# Designing a minibinder for the Exiguobacterium BsuPI domain protein

The target is the intracellular proteinase inhibitor BsuPI domain-containing protein from Exiguobacterium.

Target sequence: MKRLVFILLLLSVCLAGCQEKKQQATTTTNEPIRIAVKTTKQDDMMQLDISLTNPNDHSVNVTYPSSQRFQAQLIDAKQHVTYDFEKEQVFTQAIEKDTFTKHETKQYTVELPISSLGDSTEVRVSTIRQFKGASAKQTTDQQMIDSK

Starting binder: GIEVVIRFKDKDGKERKAKMNVEIENGKIKKVEGVPVKKPIPDSEAVEVPKIKKPDESADVRIVRYRGLLFAFVYKDGKLYVYLLEN

This is the structural model for those sequences.
Amino acid sequence: MKRLVFILLLLSVCLAGCQEKKQQATTTTNEPIRIAVKTTKQDDMMQLDISLTNPNDHSVNVTYPSSQRFQAQLIDAKQHVTYDFEKEQVFTQAIEKDTFTKHETKQYTVELPISSLGDSTEVRVSTIRQFKGASAKQTTDQQMIDSK
Amino acid sequence: GIEVVIRFKDKDGKERKAKMNVEIENGKIKKVEGVPVKKPIPDSEAVEVPKIKKPDESADVRIVRYRGLLFAFVYKDGKLYVYLLEN
């Protein structure tokens, strides 16, 4: 629906004697917000460091319906979800708007006891919201759980 | 903070226990967060969470989501209450 309206608006403007500064949709690309995960074991805890990065040369905006900023899952060797952070973590149900300036990275930390890893071999993270001004593509990252 | 250990049935009917930390500042709830636990929580430490449809609007209330359920943390007259919200 939005893409059809965008295409029709471009055609309409061209038929009406286009403005000189009108950009063509095909020449403007917005990158999606990138997500990355790093796991670190310290003492009897595993720490997840999650980063969200706006790779664009412009600000993007997001509205969160809760304190959740990303999704994370622990996965076993058979690709079964063994731990779902959306279920297992506590989130305040308060709406919050946020802005990522150009090239900004925001970082978040989550810890869980190593004893709760079970048979998990992998952490998978993903974006949970569309960012206004960025590509709508959901992005993901994965990292093997290091036993070091 | 005030630590609370709660007991409730999840969406699948399974009994669950969780420890949460509640920070109170100036008579208001500032934060509710889960506390990671390293060993199983004894039943004797847990308080059964009663169900309600709507929390007291005259109290300071914080709504949190945990295991797909909504909990109301209510601070009133110097006491902290926890409820499971029904839809």
């Amino acid at each position: 629906m939005k893409r059809l309206v965008f295409i029709l608006l471009l055609l309409s403007v061209c038929l009406a004697g286009c403005q000189e500064k009108k950009q063509q949709a095909t020449t403007t690309t917005n990158e999606p917000i990138r997500i990355a995960v790093k796991t670190t074991k310290q003492d009897d805890m595993m720490q997840l460091d999650i980063s969200l990065t706006n790779p664009n040369d412009h600000s993007v905006n997001v509205t969160y319906p809760s304190s959740q900023r990303f999704q994370a899952q622990l996965i076993d060797a058979k690709q079964h979800v063994t731990y779902d952070f959306e279920k297992e973590q506590v989130f305040t149900q308060a709406i919050e708007k946020d802005t990522f300036t150009k090239h900004e990275t925001k970082q978040y930390t989550v810890e869980l006891p190593i004893s709760s890893l079970g048979d998990s071999t992998e952490v998978r993270v993903s974006t949970i919201r569309q960012f206004k001004g960025a590509s709508a593509k959901q992005t993901t990252d994965q990292q093997m759980i290091d036993s070091k | 903070g005030i630590e609370v250990v709660i007991r409730f049935k999840d969406k699948d009917g399974k009994e669950r226990k969780a420890k949460m930390n509640v920070e109170i500042e100036n008579g208001k709830i500032k934060k509710v967060e889960g506390v990671p636990v390293k060993k199983p929580i004894p039943d004797s430490e847990a308080v059964e969470v009663p169900k309600i449809k709507k929390p007291d609007e005259s109290a300071d209330v914080r709504i949190v989501r945990y295991r797909g359920l909504l909990f109301a943390f209510v601070y009133k007259d110097g006491k902290l209450y926890v409820y499971l919200l029904e839809n």

All structures and binding outcomes here are computer predictions, not laboratory measurements.

## Round 1: p.Gly34Lys

What happens when lysine replaces Gly34 in the binder's third strand?

Prediction: Computed binding goes down sharply. Gly34 only grazes target Val90, and with a long, positive side chain in its place the binder has no reliable placement on the target. That leaves no new contacts to explain the loss. The starting binder remains the working design.

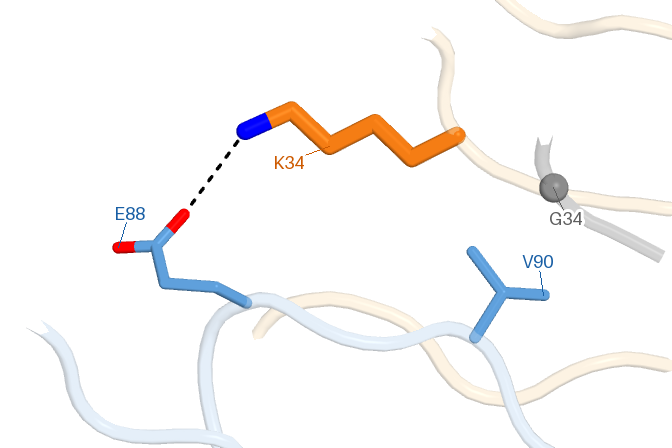
The p.Gly34Lys swap beside target Glu88 and Val90, with the old residue in gray, the new one in orange and target residues in blue. Dashes in these pictures mark polar contacts in a single prediction; some don't hold up in repeat predictions, and the text doesn't count them.

## Round 2: p.Arg67Lys

Can lysine stand in for the binder's loop residue Arg67?

Prediction: The swap is expected to hurt badly. Arg67 makes a backbone-to-backbone hydrogen bond with target Lys87 and a salt bridge with target Glu88. Lysine keeps the charge, yet the bound arrangement becomes uncertain, which suggests that arginine's reach or its broad guanidinium tip matters.

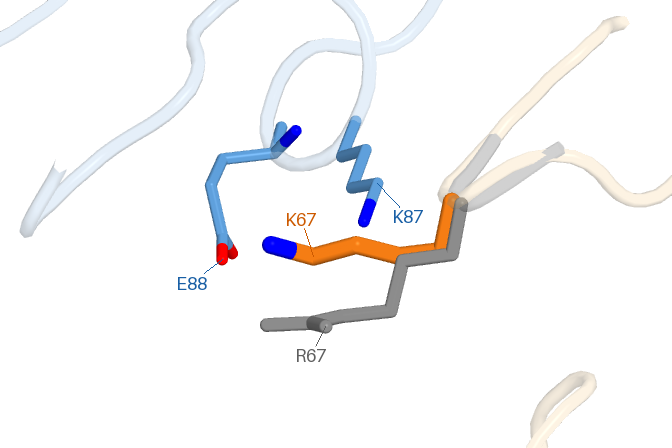
The p.Arg67Lys variant laid onto the earlier design's pose, with target Lys87 and Glu88.

## Round 3: p.Arg65Trp

How does tryptophan fare in place of Arg65, in the binder's fourth strand?

Prediction: The modelled interface deteriorates severely. Arg65 hydrogen-bonds to target Ser66, Gln68 and Gln93, pairs its backbone with target Phe91, and rests against both Phe91 and Gln93. A rigid indole probably cannot reproduce that polar network, and no dependable complex emerges.

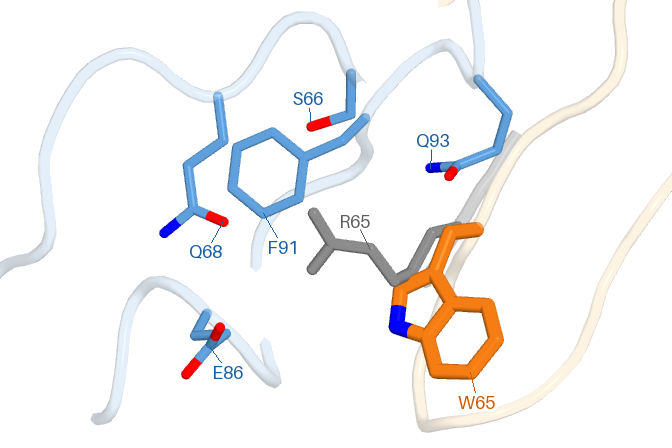
The p.Arg65Trp swap among target Ser66, Gln68, Glu86, Phe91 and Gln93.

## Round 4: p.Arg65Met

What if binder Arg65 becomes a flexible methionine?

Prediction: The predicted effect is negative. Methionine resembles arginine's hydrocarbon stem but cannot donate its hydrogen bonds to target Ser66, Gln68 and Gln93. This is a likely cause, although the variant's position is too uncertain for its contacts to be read.

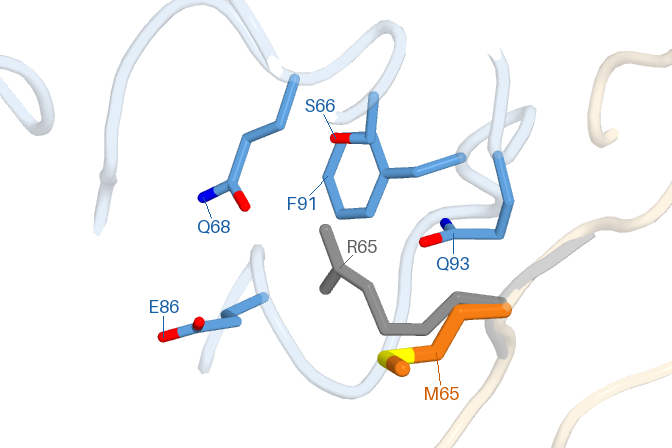
The p.Arg65Met swap with target Ser66, Gln68, Glu86, Phe91 and Gln93.

## Round 5: p.Gly68Asp

What does aspartate do in place of the binder's loop residue Gly68?

Prediction: The modelled interface improves. Gly68 has no lasting contact, whereas Asp68 lies against target Lys87, and binder Arg65 gains a hydrogen bond to the backbone of target Glu86. Replacing flexible glycine with a small polar residue may steady the loop and add contact surface. The swap enters the working design.

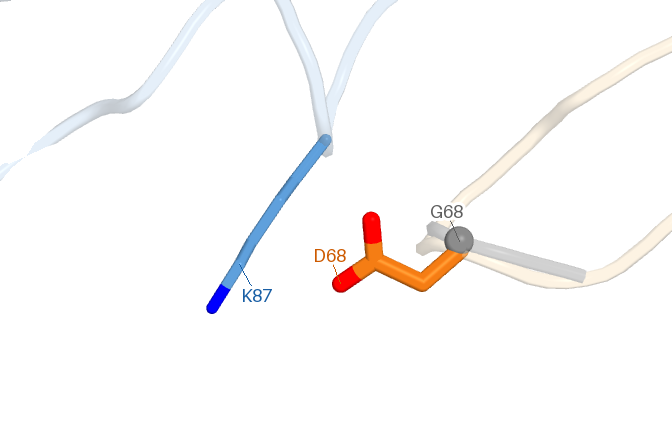
The p.Gly68Asp swap next to target Lys87.

## Round 6: p.Tyr66Phe

What follows when Tyr66, in the binder's fourth strand, becomes phenylalanine?

Prediction: The swap is predicted to be very damaging. Tyr66 leans on target Glu88 and Val90. Phenylalanine lacks only the hydroxyl, yet the binder finds no convincing fit. A polar tip on the ring seems to matter, though the contacts do not show why.

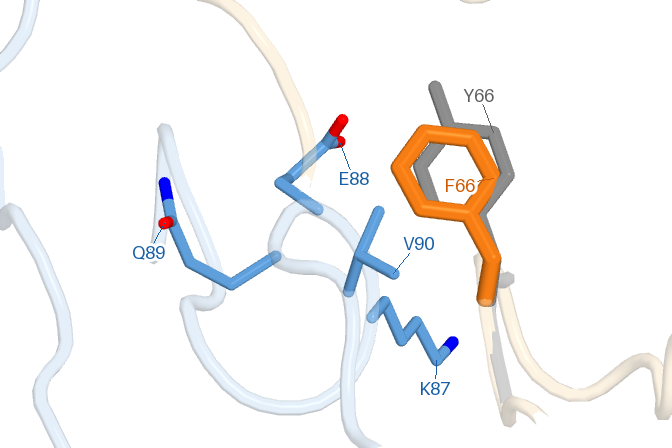
The p.Tyr66Phe variant superimposed on the earlier design's pose, with target Lys87, Glu88, Gln89 and Val90.

## Round 7: p.Gly34Lys/p.Arg62Leu

What comes of pairing lysine at binder position 34 with leucine at position 62, in the fourth strand?

Prediction: Computed binding goes up. Where glycine merely brushes target Val90, Lys34 forms a salt bridge with target Glu88 and a hydrogen bond to its backbone. Leu62 sits against target Thr92 as arginine does, but without a charge. Elsewhere, binder Lys38 gains a backbone hydrogen bond to target Ser115, while binder Arg65 loses its bond to target Glu86.

Both swaps are carried forward, and neither can take sole credit. Lys34 is damaging in round 1, so its effect appears to depend on Leu62, Asp68 or both in the binder.

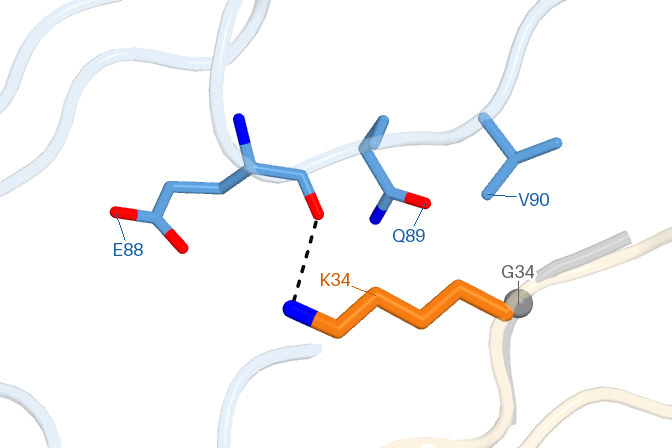
The p.Gly34Lys swap with target Glu88, Gln89 and Val90.

## Round 8: p.Arg65Met

How does methionine at binder position 65 behave in this updated working design?

Prediction: The predicted effect is strongly negative. Met65 retains the backbone pairing with target Phe91 and still touches target Gln93. It loses the hydrogen bonds to target Ser66, Gln68 and Gln93 and the packing against Phe91, so backbone pairing alone seems insufficient. Binder Lys38 also leaves target Pro113.

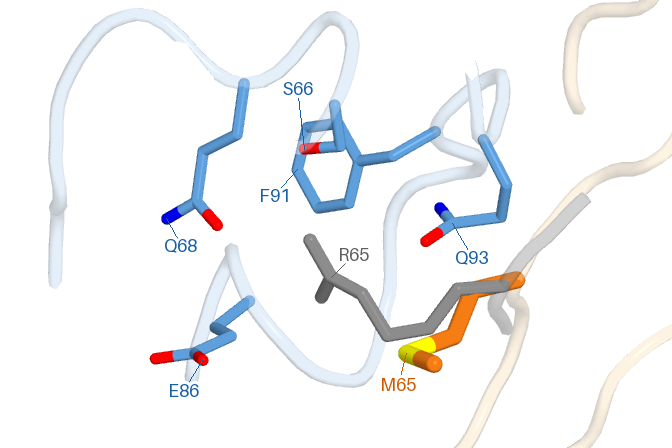
The p.Arg65Met swap amid target Ser66, Gln68, Glu86, Phe91 and Gln93.

## Round 9: p.Arg65Gln

Can a neutral, polar glutamine take over from binder Arg65?

Prediction: Computed binding goes down steeply. Gln65 keeps the backbone bond to target Phe91 and contact with target Gln93, but makes none of arginine's side-chain hydrogen bonds, perhaps for lack of reach. Binder Val64 and Asp68 gain contact with target Thr92 and Lys87, respectively, while the binder's Pro36 and Lys38 loop loses contacts with target Pro113 and Ser115.

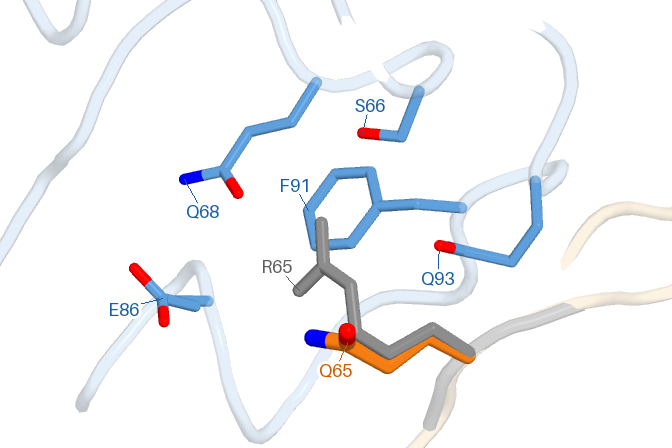
The p.Arg65Gln swap near target Ser66, Gln68, Glu86, Phe91 and Gln93.

## Round 10: p.Val64Leu

What is the effect of enlarging Val64, in the binder's fourth strand, to leucine?

Prediction: This swap is expected to hurt. Either residue contacts target Val90 and Phe91, but other contacts shift. Binder Lys34 trades its salt bridge with target Glu88 for contact with Val90, and binder Pro36 and Lys38 part from target Pro113. Compact, strand-favoring valine may seat the binder better.

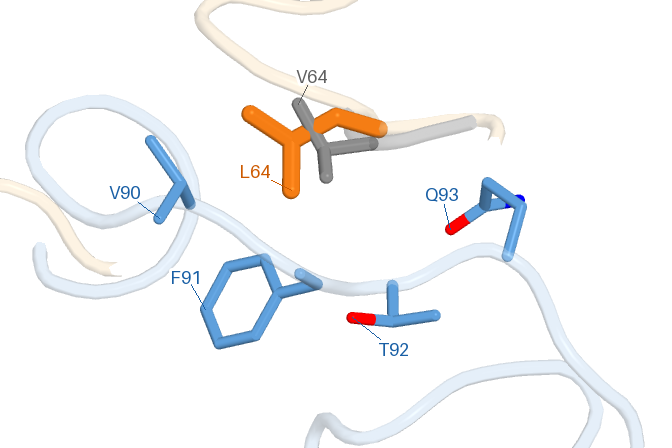
The p.Val64Leu swap alongside target Val90, Phe91, Thr92 and Gln93.

## Round 11: p.Arg65Lys

What if binder Arg65 becomes lysine, keeping its positive charge?

Prediction: The modelled interface deteriorates greatly. Like methionine and glutamine, lysine preserves only the backbone bond to target Phe91 and contact with target Gln93. Charge is apparently not enough: arginine's flat guanidinium can donate hydrogen bonds across a wider span than lysine's amine.

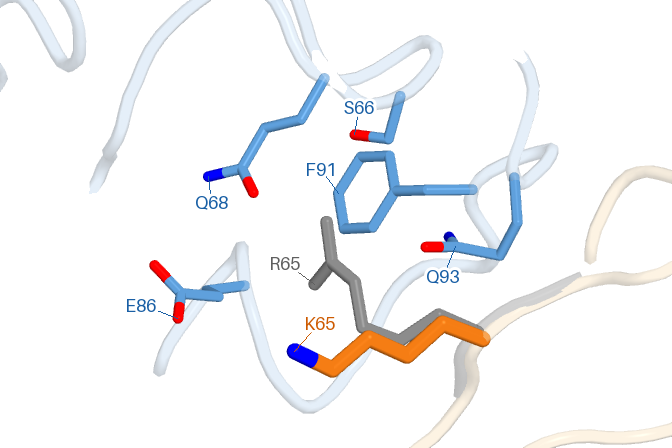
The p.Arg65Lys swap with target Ser66, Gln68, Glu86, Phe91 and Gln93.

## Round 12: p.Val64Tyr/p.Arg65Lys

How does the binder respond to tyrosine at position 64 together with lysine at 65?

Prediction: The pair is predicted to be highly damaging. The original residues engage the target from Val90 to Gln93, while the variant yields no trustworthy complex. Lys65 alone is already very costly, so the part played by tyrosine's bulk is unclear.

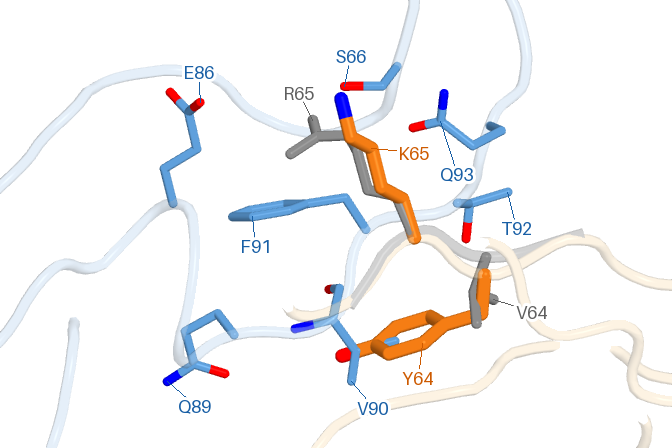
The p.Val64Tyr/p.Arg65Lys variant overlaid on the earlier design's pose, with target Ser66, Glu86 and Gln89 through Gln93.

## Round 13: p.Ile63Glu

What happens when glutamate replaces Ile63 in the binder's fourth strand?

Prediction: Computed binding goes down by a wide margin. The backbone pairing with target Gln93 survives, but the packing against it disappears. Binder Lys38 also loses target Pro113 and Ser115, and a new salt bridge from binder Arg65 to target Glu86 does not compensate. A branched hydrophobic residue probably supports this strand pairing better than a charged one.

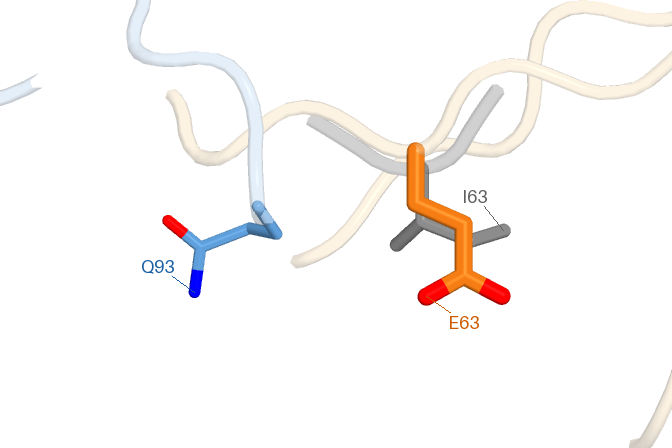
The p.Ile63Glu swap beside target Gln93.

## Round 14: p.Val47Thr

What does threonine do in place of the binder's loop residue Val47?

Prediction: The swap is predicted to be advantageous. Neither residue makes a persistent target contact, so the contacts do not explain the gain. Threonine exchanges a methyl for a hydroxyl, and any effect is presumably indirect. Thr47 joins the working design.

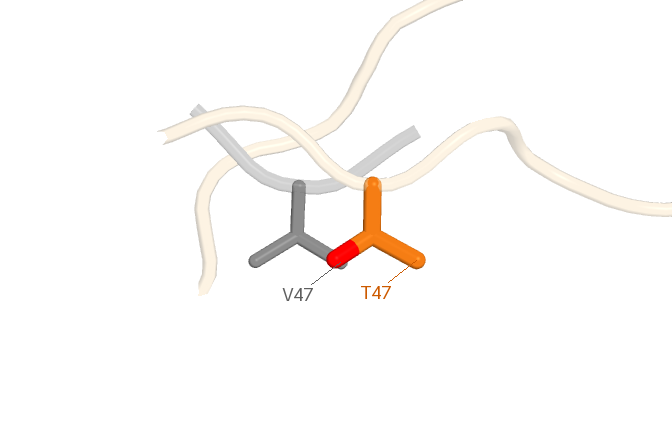
The p.Val47Thr swap, with no target residue near enough to be drawn.

## Round 15: p.Tyr66Thr

Can threonine, which also carries a hydroxyl, replace binder Tyr66?

Prediction: It is expected to hurt considerably. Thr66 still touches target Val90 and adds a hydrogen bond to the backbone of target Gln89. However, it no longer rests on target Glu88, which also loses its salt bridge with binder Lys34. Together with round 6, this suggests that the position needs both ring and hydroxyl.

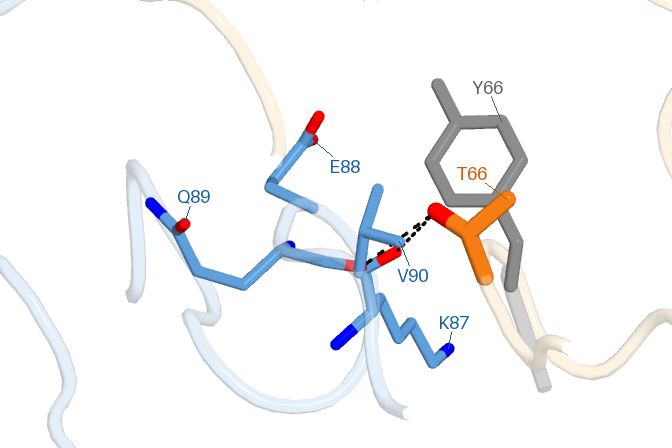
The p.Tyr66Thr swap with target Lys87, Glu88, Gln89 and Val90.

## Round 16: p.Lys34Leu

How does a hydrophobic leucine fare in place of binder Lys34?

Prediction: The predicted effect is large and negative. Leu34 settles against target Val90 but gives up both the salt bridge with target Glu88 and the hydrogen bond to its backbone. In this design, a long polar side chain reaching Glu88 appears more valuable than extra hydrophobic contact.

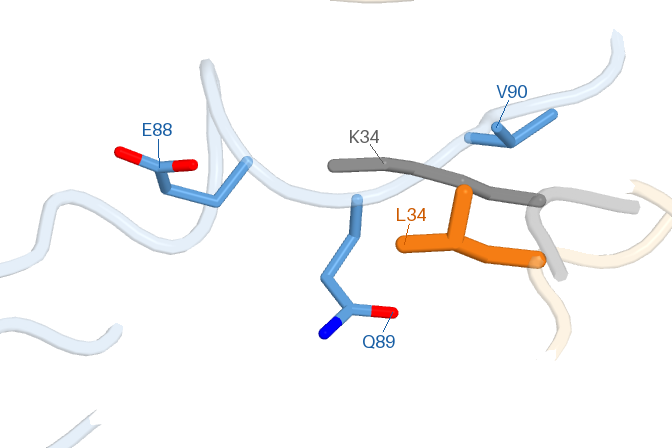
The p.Lys34Leu swap near target Glu88, Gln89 and Val90.

## Round 17: p.Asp68Asn

What if binder Asp68 becomes its neutral counterpart, asparagine?

Prediction: Computed binding is essentially unchanged. In the working design, Asp68 lies near the similarly negative target Glu86, whereas Asn68 just skims target Glu86 and Lys87. Removing the possible repulsion brings no clear benefit, and the gain in round 5 probably does not require a charge. Asp68 stays.

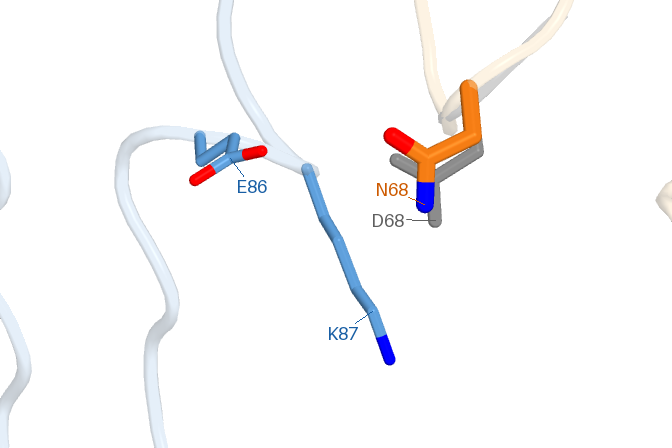
The p.Asp68Asn swap beside target Glu86 and Lys87.

## Round 18: p.Val32Leu

What results when Val32, in the binder's third strand, becomes leucine?

Prediction: The swap is predicted to be tolerated, with little change either way. Both side chains meet target Val90. Binder Lys34 loses its salt bridge with target Glu88, hinting that this bridge alone does not account for lysine's value. The working design keeps Val32.

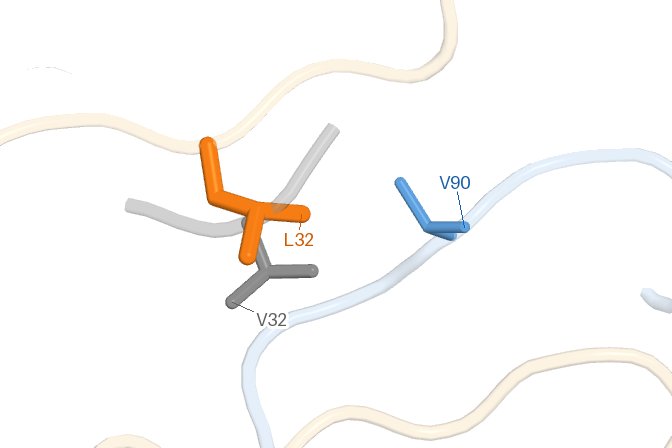
The p.Val32Leu swap next to target Val90.

## The final design: p.Gly34Lys/p.Val47Thr/p.Arg62Leu/p.Gly68Asp

The best design overall is the one reached in round 14. Its computed binding is far better than that of the starting binder, and its interface is modelled with confidence.

Final binder: GIEVVIRFKDKDGKERKAKMNVEIENGKIKKVEKVPVKKPIPDSEATEVPKIKKPDESADVLIVRYRDLLFAFVYKDGKLYVYLLEN

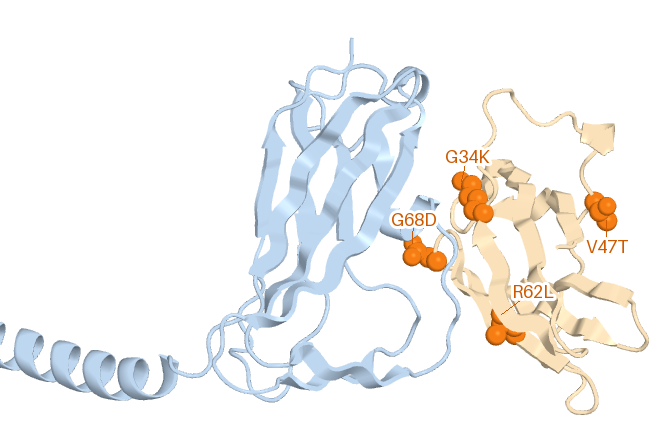
The whole final complex, with the target in pale blue, the binder in pale orange and side chains that differ from the start as orange spheres.

## What this target wants from a binder

The predictions favor a binder whose fourth strand and adjoining loop pair with the target's backbone, joining binder Ile63, Arg65 and Arg67 to target Gln93, Phe91 and Lys87, respectively. Arginine at binder position 65 is the best-supported preference, since no replacement tried reproduces its hydrogen bonds to target Ser66, Gln68 and Gln93.

Around target Glu88, the predictions favor arginine at binder position 67, tyrosine at 66 and lysine at 34, the last in the company of Leu62 and Asp68. Target Val90 and Thr92 are met by hydrophobic side chains: binder Met20, Val32 and Val64 for the former, and Leu62 for the latter. Binder position 32 accepts valine or leucine, position 68 accepts aspartate or asparagine, and threonine is preferred to valine at 47 for no evident reason.

The predictions argue against replacing either interface arginine, even with lysine. They also disfavor removing the ring or hydroxyl of binder Tyr66, enlarging binder Val64, putting glutamate at binder position 63 or putting leucine at 34.